The target was a putative STAS domain-containing protein from Methylophilaceae.

Target sequence: MAQINKSDSRWDIDGDITIAQTQALLVEGNTMPMSGSLLIDFSKVSHVDTASISLMFEWLRQAQDKKCDLRFSNFPKNLLSLLALYGVTDLIPSN

Starting nanobody, numbered sequentially like the target: QVQLVESGGGLVQPGRSLRLSCAASGYISSMDGVAWYRQAPGKQRELVASIFPFGITGYADSVKGRFTISRDNGKNTVYLQMNSLKPEDTAVYYCNVPEGDYWGQGTQVTVSS

All structures and binding changes described here were predicted by computation, and none was confirmed by measurement.

The short version for the first mutant, M31→V + S50→P + I56→V + G58→A: likely better binding. In CDR1, V31 kept methionine's contact with target I19 and its backbone hydrogen bond to target T50, and also reached target D49. In CDR2, P50 grazed target Y86 and V88, where serine had grazed only Y86. V56 lay against target S54 and F57 as isoleucine had, and the methyl group of A58 gave the binder a new contact with that same F57. Compact nonpolar side chains may have fitted this surface more closely, though no single substitution could be credited. All four were carried forward as the running best.

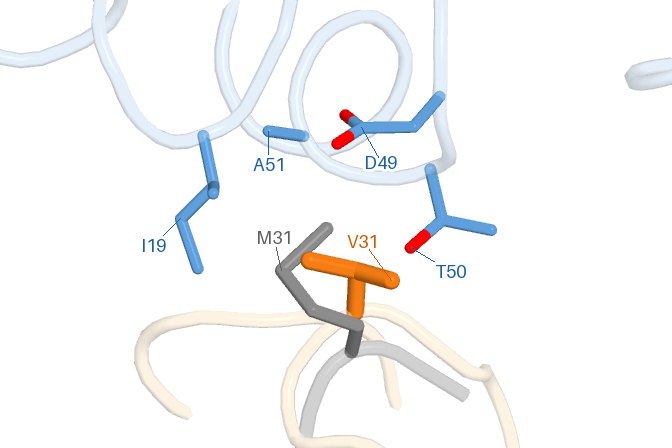
M31→V near target I19, D49, T50 and A51, with the old side chain in gray, the new one in orange and target residues in blue. The close-ups each come from a single predicted structure, whose polar contacts are dashed; the text counts only contacts that most of the models share.

On the matter of G33→A, predicted binding suffered. This CDR1 glycine hydrogen-bonded to target Y86 through its backbone. Alanine kept the bond and added a contact with the tyrosine, so the contacts alone did not explain the loss. A methyl group may have crowded the site or restricted a backbone conformation that glycine allowed. G33 was retained.

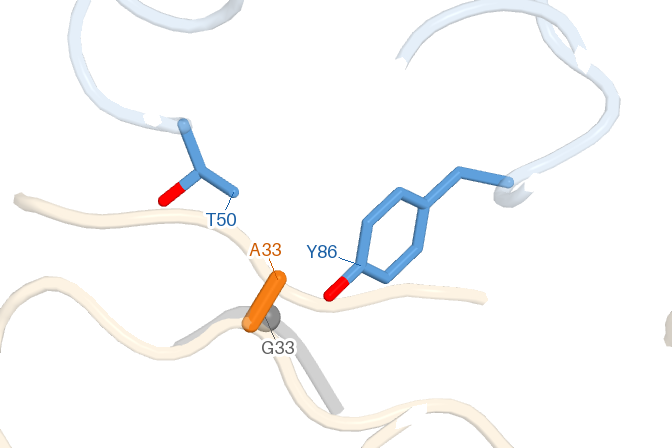
G33→A beside target T50 and Y86.

Introduced into the binder, I28→L improved the predicted affinity. Neither side chain at this CDR1 position made lasting contact with the target, but a hydrogen bond appeared between E99 in CDR3 and target Y86. Moving the side chain's branch point away from the backbone may have let the loops settle differently, which would make the benefit indirect. L28 joined the running best.

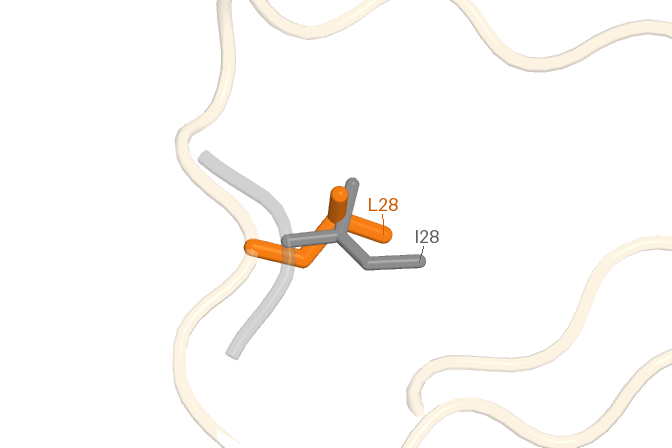
I28→L, with no target residue close enough to be drawn.

For this binder, S30→L + V31→T + V56→M + P98→H was predicted to hinder binding severely. L30 lost serine's light touch on target I19. The more polar T31 only brushed I19 and gave up valine's contact with target D49 and backbone bond to target T50. M56 kept the same partners as valine. In CDR3, proline had rested against target L85 and Y86, whereas histidine met target T50 and L82.

Binder G33 also switched its backbone bond from target Y86 to T50, while binder L47 and P50 settled against Y86. Contacts from binder L47 to target G87 and from binder E99 to target L82 disappeared. The reorganization around the tyrosine was a plausible cause, and the mutant was dropped.

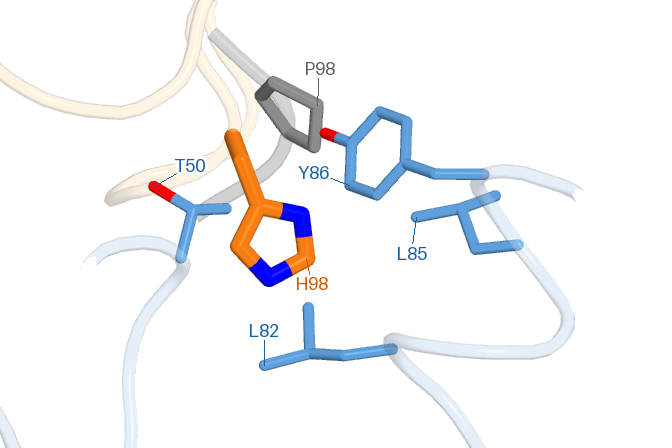
P98→H near target T50, L82, L85 and Y86, with the old binder laid onto the new pose.

Once V31→I + P53→D + F54→Y + V56→I was made, the binder was expected to grip the target far more loosely than the running best. No reliable bound arrangement emerged, so the new contacts could not be read. In CDR2, P53 had sat against target T50 and A51 with a backbone hydrogen bond to target S54, and F54 had covered target I19 and T22. Replacing a rigid ring with a charged aspartate in such close quarters could have been costly, but the other substitutions could not be excluded. None was kept.

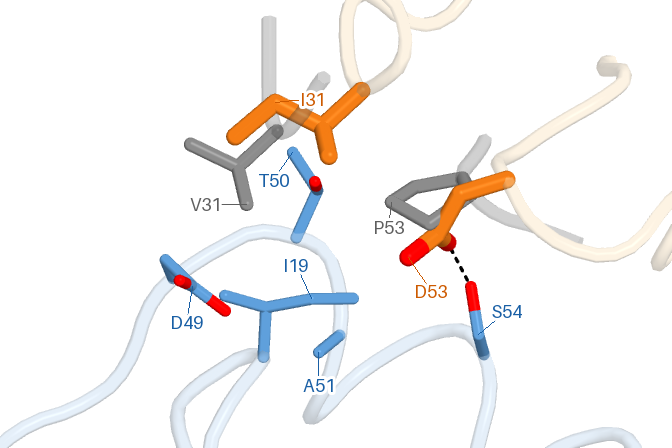
P53→D and V31→I near target I19, D49, T50, A51 and S54.

Carrying S30→M + G100→K, the binder was predicted to attach to the target more firmly. Serine in CDR1 had only skimmed target I19, while the longer, flexible methionine settled against it, a natural pairing of hydrophobic side chains. Position 100 in CDR3 stayed clear of the target as either glycine or lysine. The methionine offered the more visible explanation, although an indirect contribution from lysine remained possible. Both entered the running best.

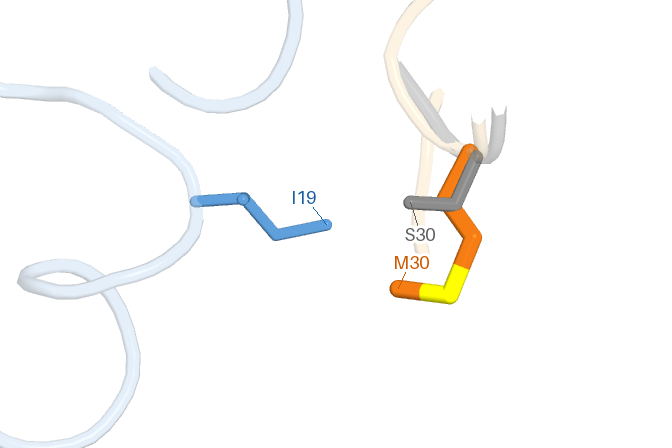
S30→M beside target I19.

The short version for P50→D + F52→G + F54→K + E99→D: likely much worse binding. The complex could not be modelled with confidence. In the running best, the CDR2 ring of F52 had contacted target I53, F57, Y86 and V88, with binder P50 at the edge of that patch. Binder F54 had covered target I19 and T22, and binder E99 had lain along target L82, L85 and Y86 while hydrogen-bonding to the tyrosine. Removing both rings, adding charges beside nonpolar surface and shortening the glutamate could each have contributed. The mutant was discarded.

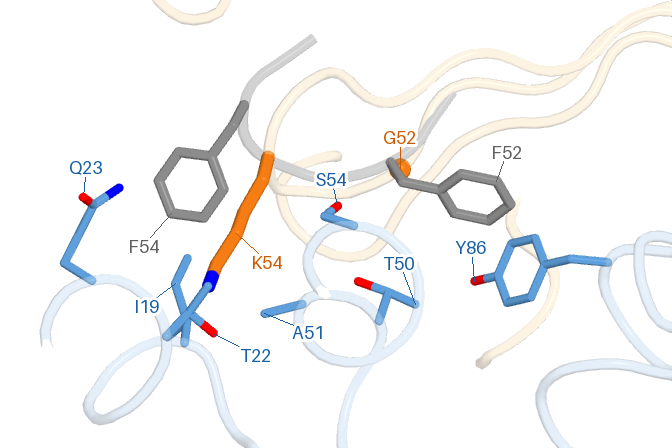
F52→G and F54→K near target I19, T22, Q23, T50, A51, S54 and Y86, with the mutant laid onto the earlier design's pose.

On the matter of V31→M + V34→L + F52→Y + P98→I, computed binding suffered badly. Again there was no trustworthy model of the complex. Binder V34, F52 and P98 had all bordered target Y86, V34 only lightly, and binder V31 had sat by target I19 and D49. Every replacement was larger, and tyrosine brought a hydroxyl toward a largely hydrophobic patch. Overcrowding was a reasonable guess, though its source could not be located. The running best stood.

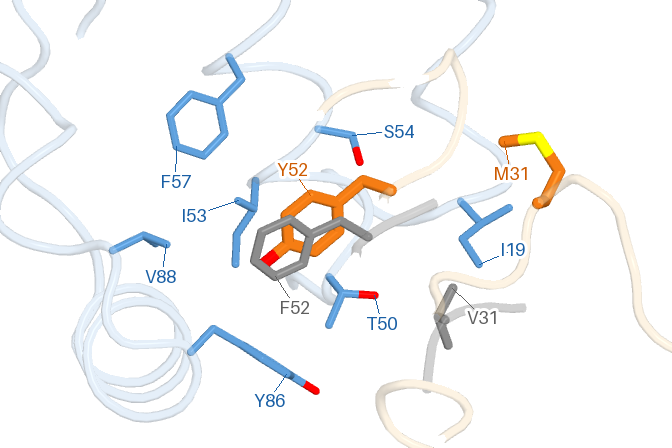
F52→Y and V31→M near target I19, T50, I53, S54, F57, Y86 and V88.

Introduced into the binder alone, F52→I sharply compromised the predicted affinity. Isoleucine still reached target I53 and Y86 and picked up target T50, but lost target F57 and V88. Binder P53 came away from target T50 and A51, and framework L47 from target G87. New contacts from binder P50 to target Y86 and from binder F54 to target S54 did not compensate. Hydrophobicity alone was evidently insufficient here, and the broad, flat ring seemed necessary to span the patch. F52 stayed.

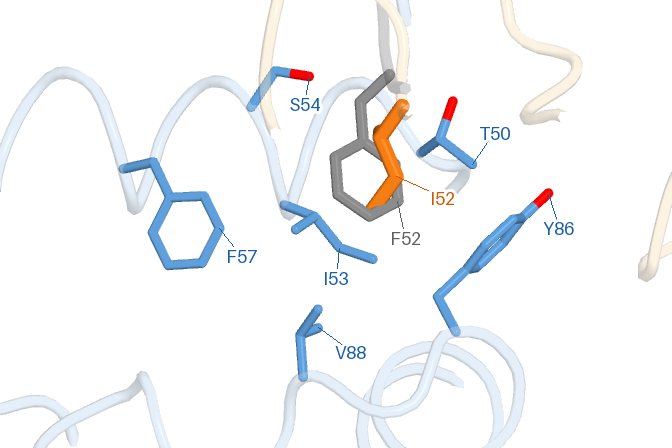
F52→I among target T50, I53, S54, F57, Y86 and V88.

For this binder, F54→L + E99→Q hindered binding in the prediction. Leucine made only glancing contact with target I19 and T22, which phenylalanine had covered. Glutamine preserved the hydrogen bond to target Y86 and the contact with target L82, but lost target L85 and removed a negative charge. Packing thinned at both positions, so either could have been responsible, and neither substitution was adopted.

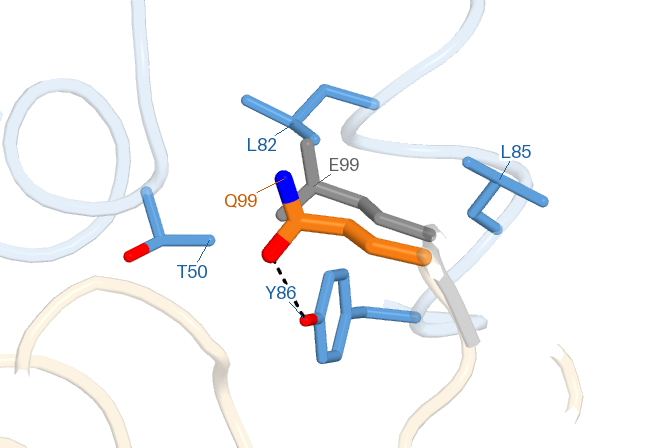
E99→Q near target T50, L82, L85 and Y86.

Once M30→S + V31→I + P53→D + F54→Y was made, the modelled grip on the target was much looser than that of the running best. S30 no longer reached target I19. I31 kept its contact with I19 and its backbone bond to target T50, but lost target D49. D53 hydrogen-bonded to target S54 and lay against target I19 and A51, giving up proline's contact with T50. Y54 touched target I19 but not T22. Elsewhere, binder F52 lost target V88 and binder A58 regained target F57.

This was the second heavy predicted loss for a mutant containing I31, D53 and Y54. The aspartate's hydrogen bond may not have repaid the cost of moving a charge out of water, though that substitution was never tested alone. The mutant was set aside.

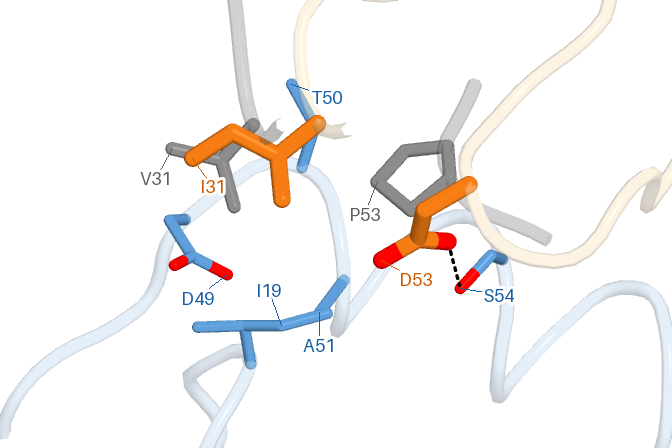
P53→D and V31→I beside target I19, D49, T50, A51 and S54.

Carrying F54→V, the binder was expected to attach far less firmly. The short, branched valine only grazed target I19 and lost target T22. Binder L47 also left target G87, while binder A58 met target F57. Valine apparently could not cover the surface that the ring had occupied, and F54 was kept.

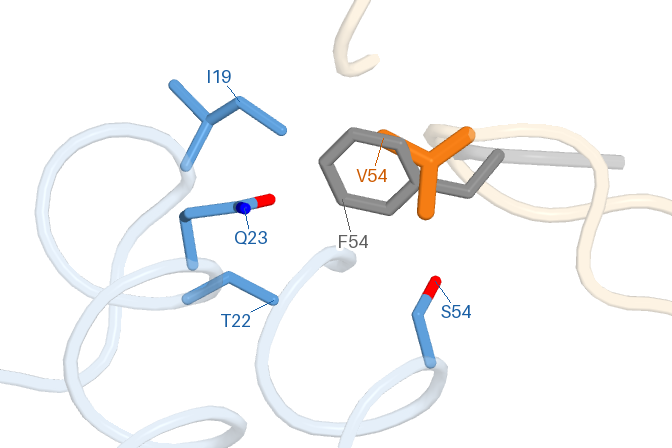
F54→V near target I19, T22, Q23 and S54.

The short version for F54→A: likely worse binding. Alanine maintained contact with neither target I19 nor T22, again suggesting that the ring's coverage mattered. Yet the predicted loss was smaller than with valine, so size was not the whole explanation. Valine's branching next to the backbone may have imposed an extra cost on the loop. Alanine was not carried forward.

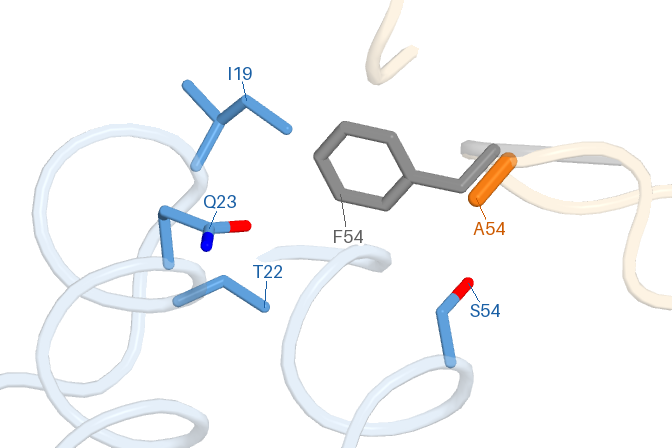
F54→A near target I19, T22, Q23 and S54.

On the matter of G33→I + P98→S, predicted binding suffered greatly. I33 pressed against target T50 and Y86 without glycine's backbone bond to the tyrosine. S98 only brushed those two residues, where proline had sat against target L85 and Y86. The binder shifted on the target: its M30 lost target I19, and its V31 traded target D49 and the backbone bond to T50 for target T22, A51 and a backbone bond to S54. Together with the alanine result, this suggested little room at position 33, although the loss of proline may also have mattered. Both substitutions were dropped.

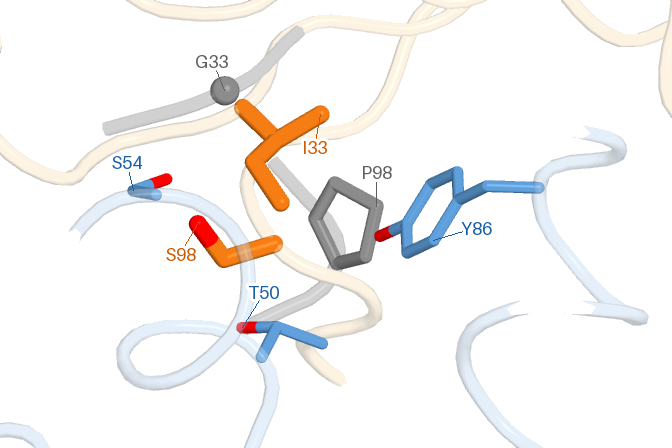
G33→I and P98→S near target T50, S54 and Y86, with the old binder laid onto the new pose.

Introduced into the binder by itself, F54→Y roughly conserved the predicted affinity. Tyrosine covered target I19 and T22 as phenylalanine had, and its hydroxyl brought no evident gain. This supported a preference for an aromatic ring here, and made Y54 unlikely to be the sole cause of the losses in the earlier mutants containing it. The running best kept F54.

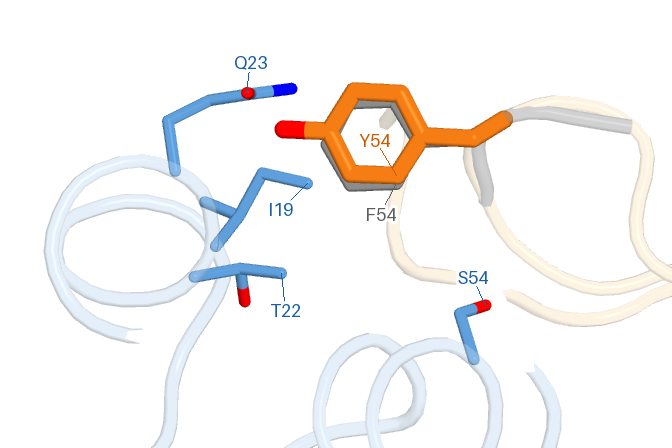
F54→Y near target I19, T22, Q23 and S54.

For this binder, V31→L was computed to hinder binding. Leucine retained the contact with target I19 and the backbone bond to target T50, but lost target D49. Binder P53 left target A51 and binder L47 left target G87, while binder A58 met target F57 and binder Y37 gained a hydrogen bond to the backbone of target Y86. The longer side chain may have nudged the interface out of its close fit, and V31 remained.

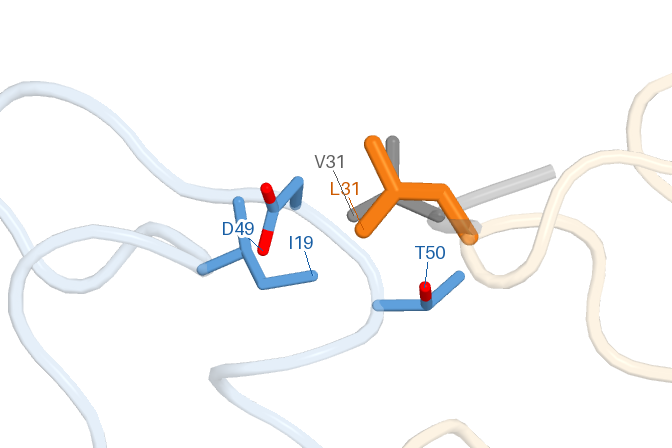
V31→L beside target I19, D49 and T50.

The best design overall was the sixth mutant, which differed from the start by I28→L + S30→M + M31→V + S50→P + I56→V + G58→A + G100→K. It was predicted to bind far better than the starting nanobody, with a confidently modelled interface.

Final sequence: QVQLVESGGGLVQPGRSLRLSCAASGYLSMVDGVAWYRQAPGKQRELVAPIFPFGVTAYADSVKGRFTISRDNGKNTVYLQMNSLKPEDTAVYYCNVPEKDYWGQGTQVTVSS

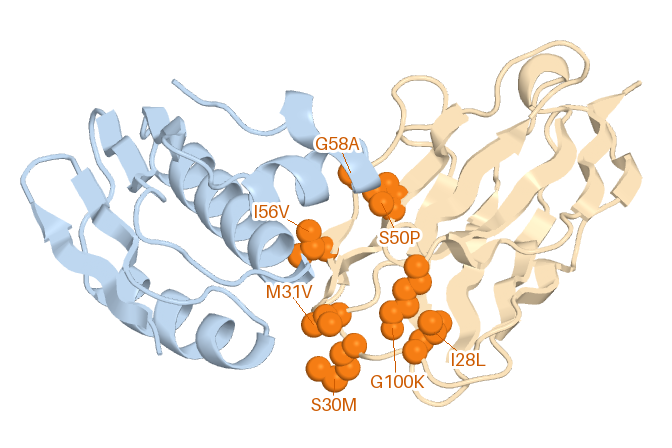
The final complex, with the target in pale blue, the binder in pale orange and side chains that differ from the start as orange spheres.

Against this largely helical, hydrophobic face of the target, the predictions favored an interface built around CDR2. Binder position 52 did best as phenylalanine, spanning target I53, F57, Y86 and V88, and position 54 needed an aromatic ring, phenylalanine or tyrosine, over target I19 and T22. In CDR1, the models favored compact valine at 31, with its backbone bond to target T50, and glycine at 33, with its backbone bond to target Y86.

Supporting residues, whose individual roles were not isolated, were binder M30 against target I19, P53 against target T50 and A51, V56 against target S54 and F57, and framework L47 against target G87. Binder P98 and E99 lay along the target helix bearing L82, L85 and Y86, with the glutamate hydrogen-bonded to the tyrosine. Leucine was preferred at binder position 28 despite lying off the interface. The predictions argued against smaller aliphatic side chains at 52 or 54 and against added bulk at 31 or 33. Less directly, they also disfavored charges at 50, 53 or 54 and replacing the proline at 98.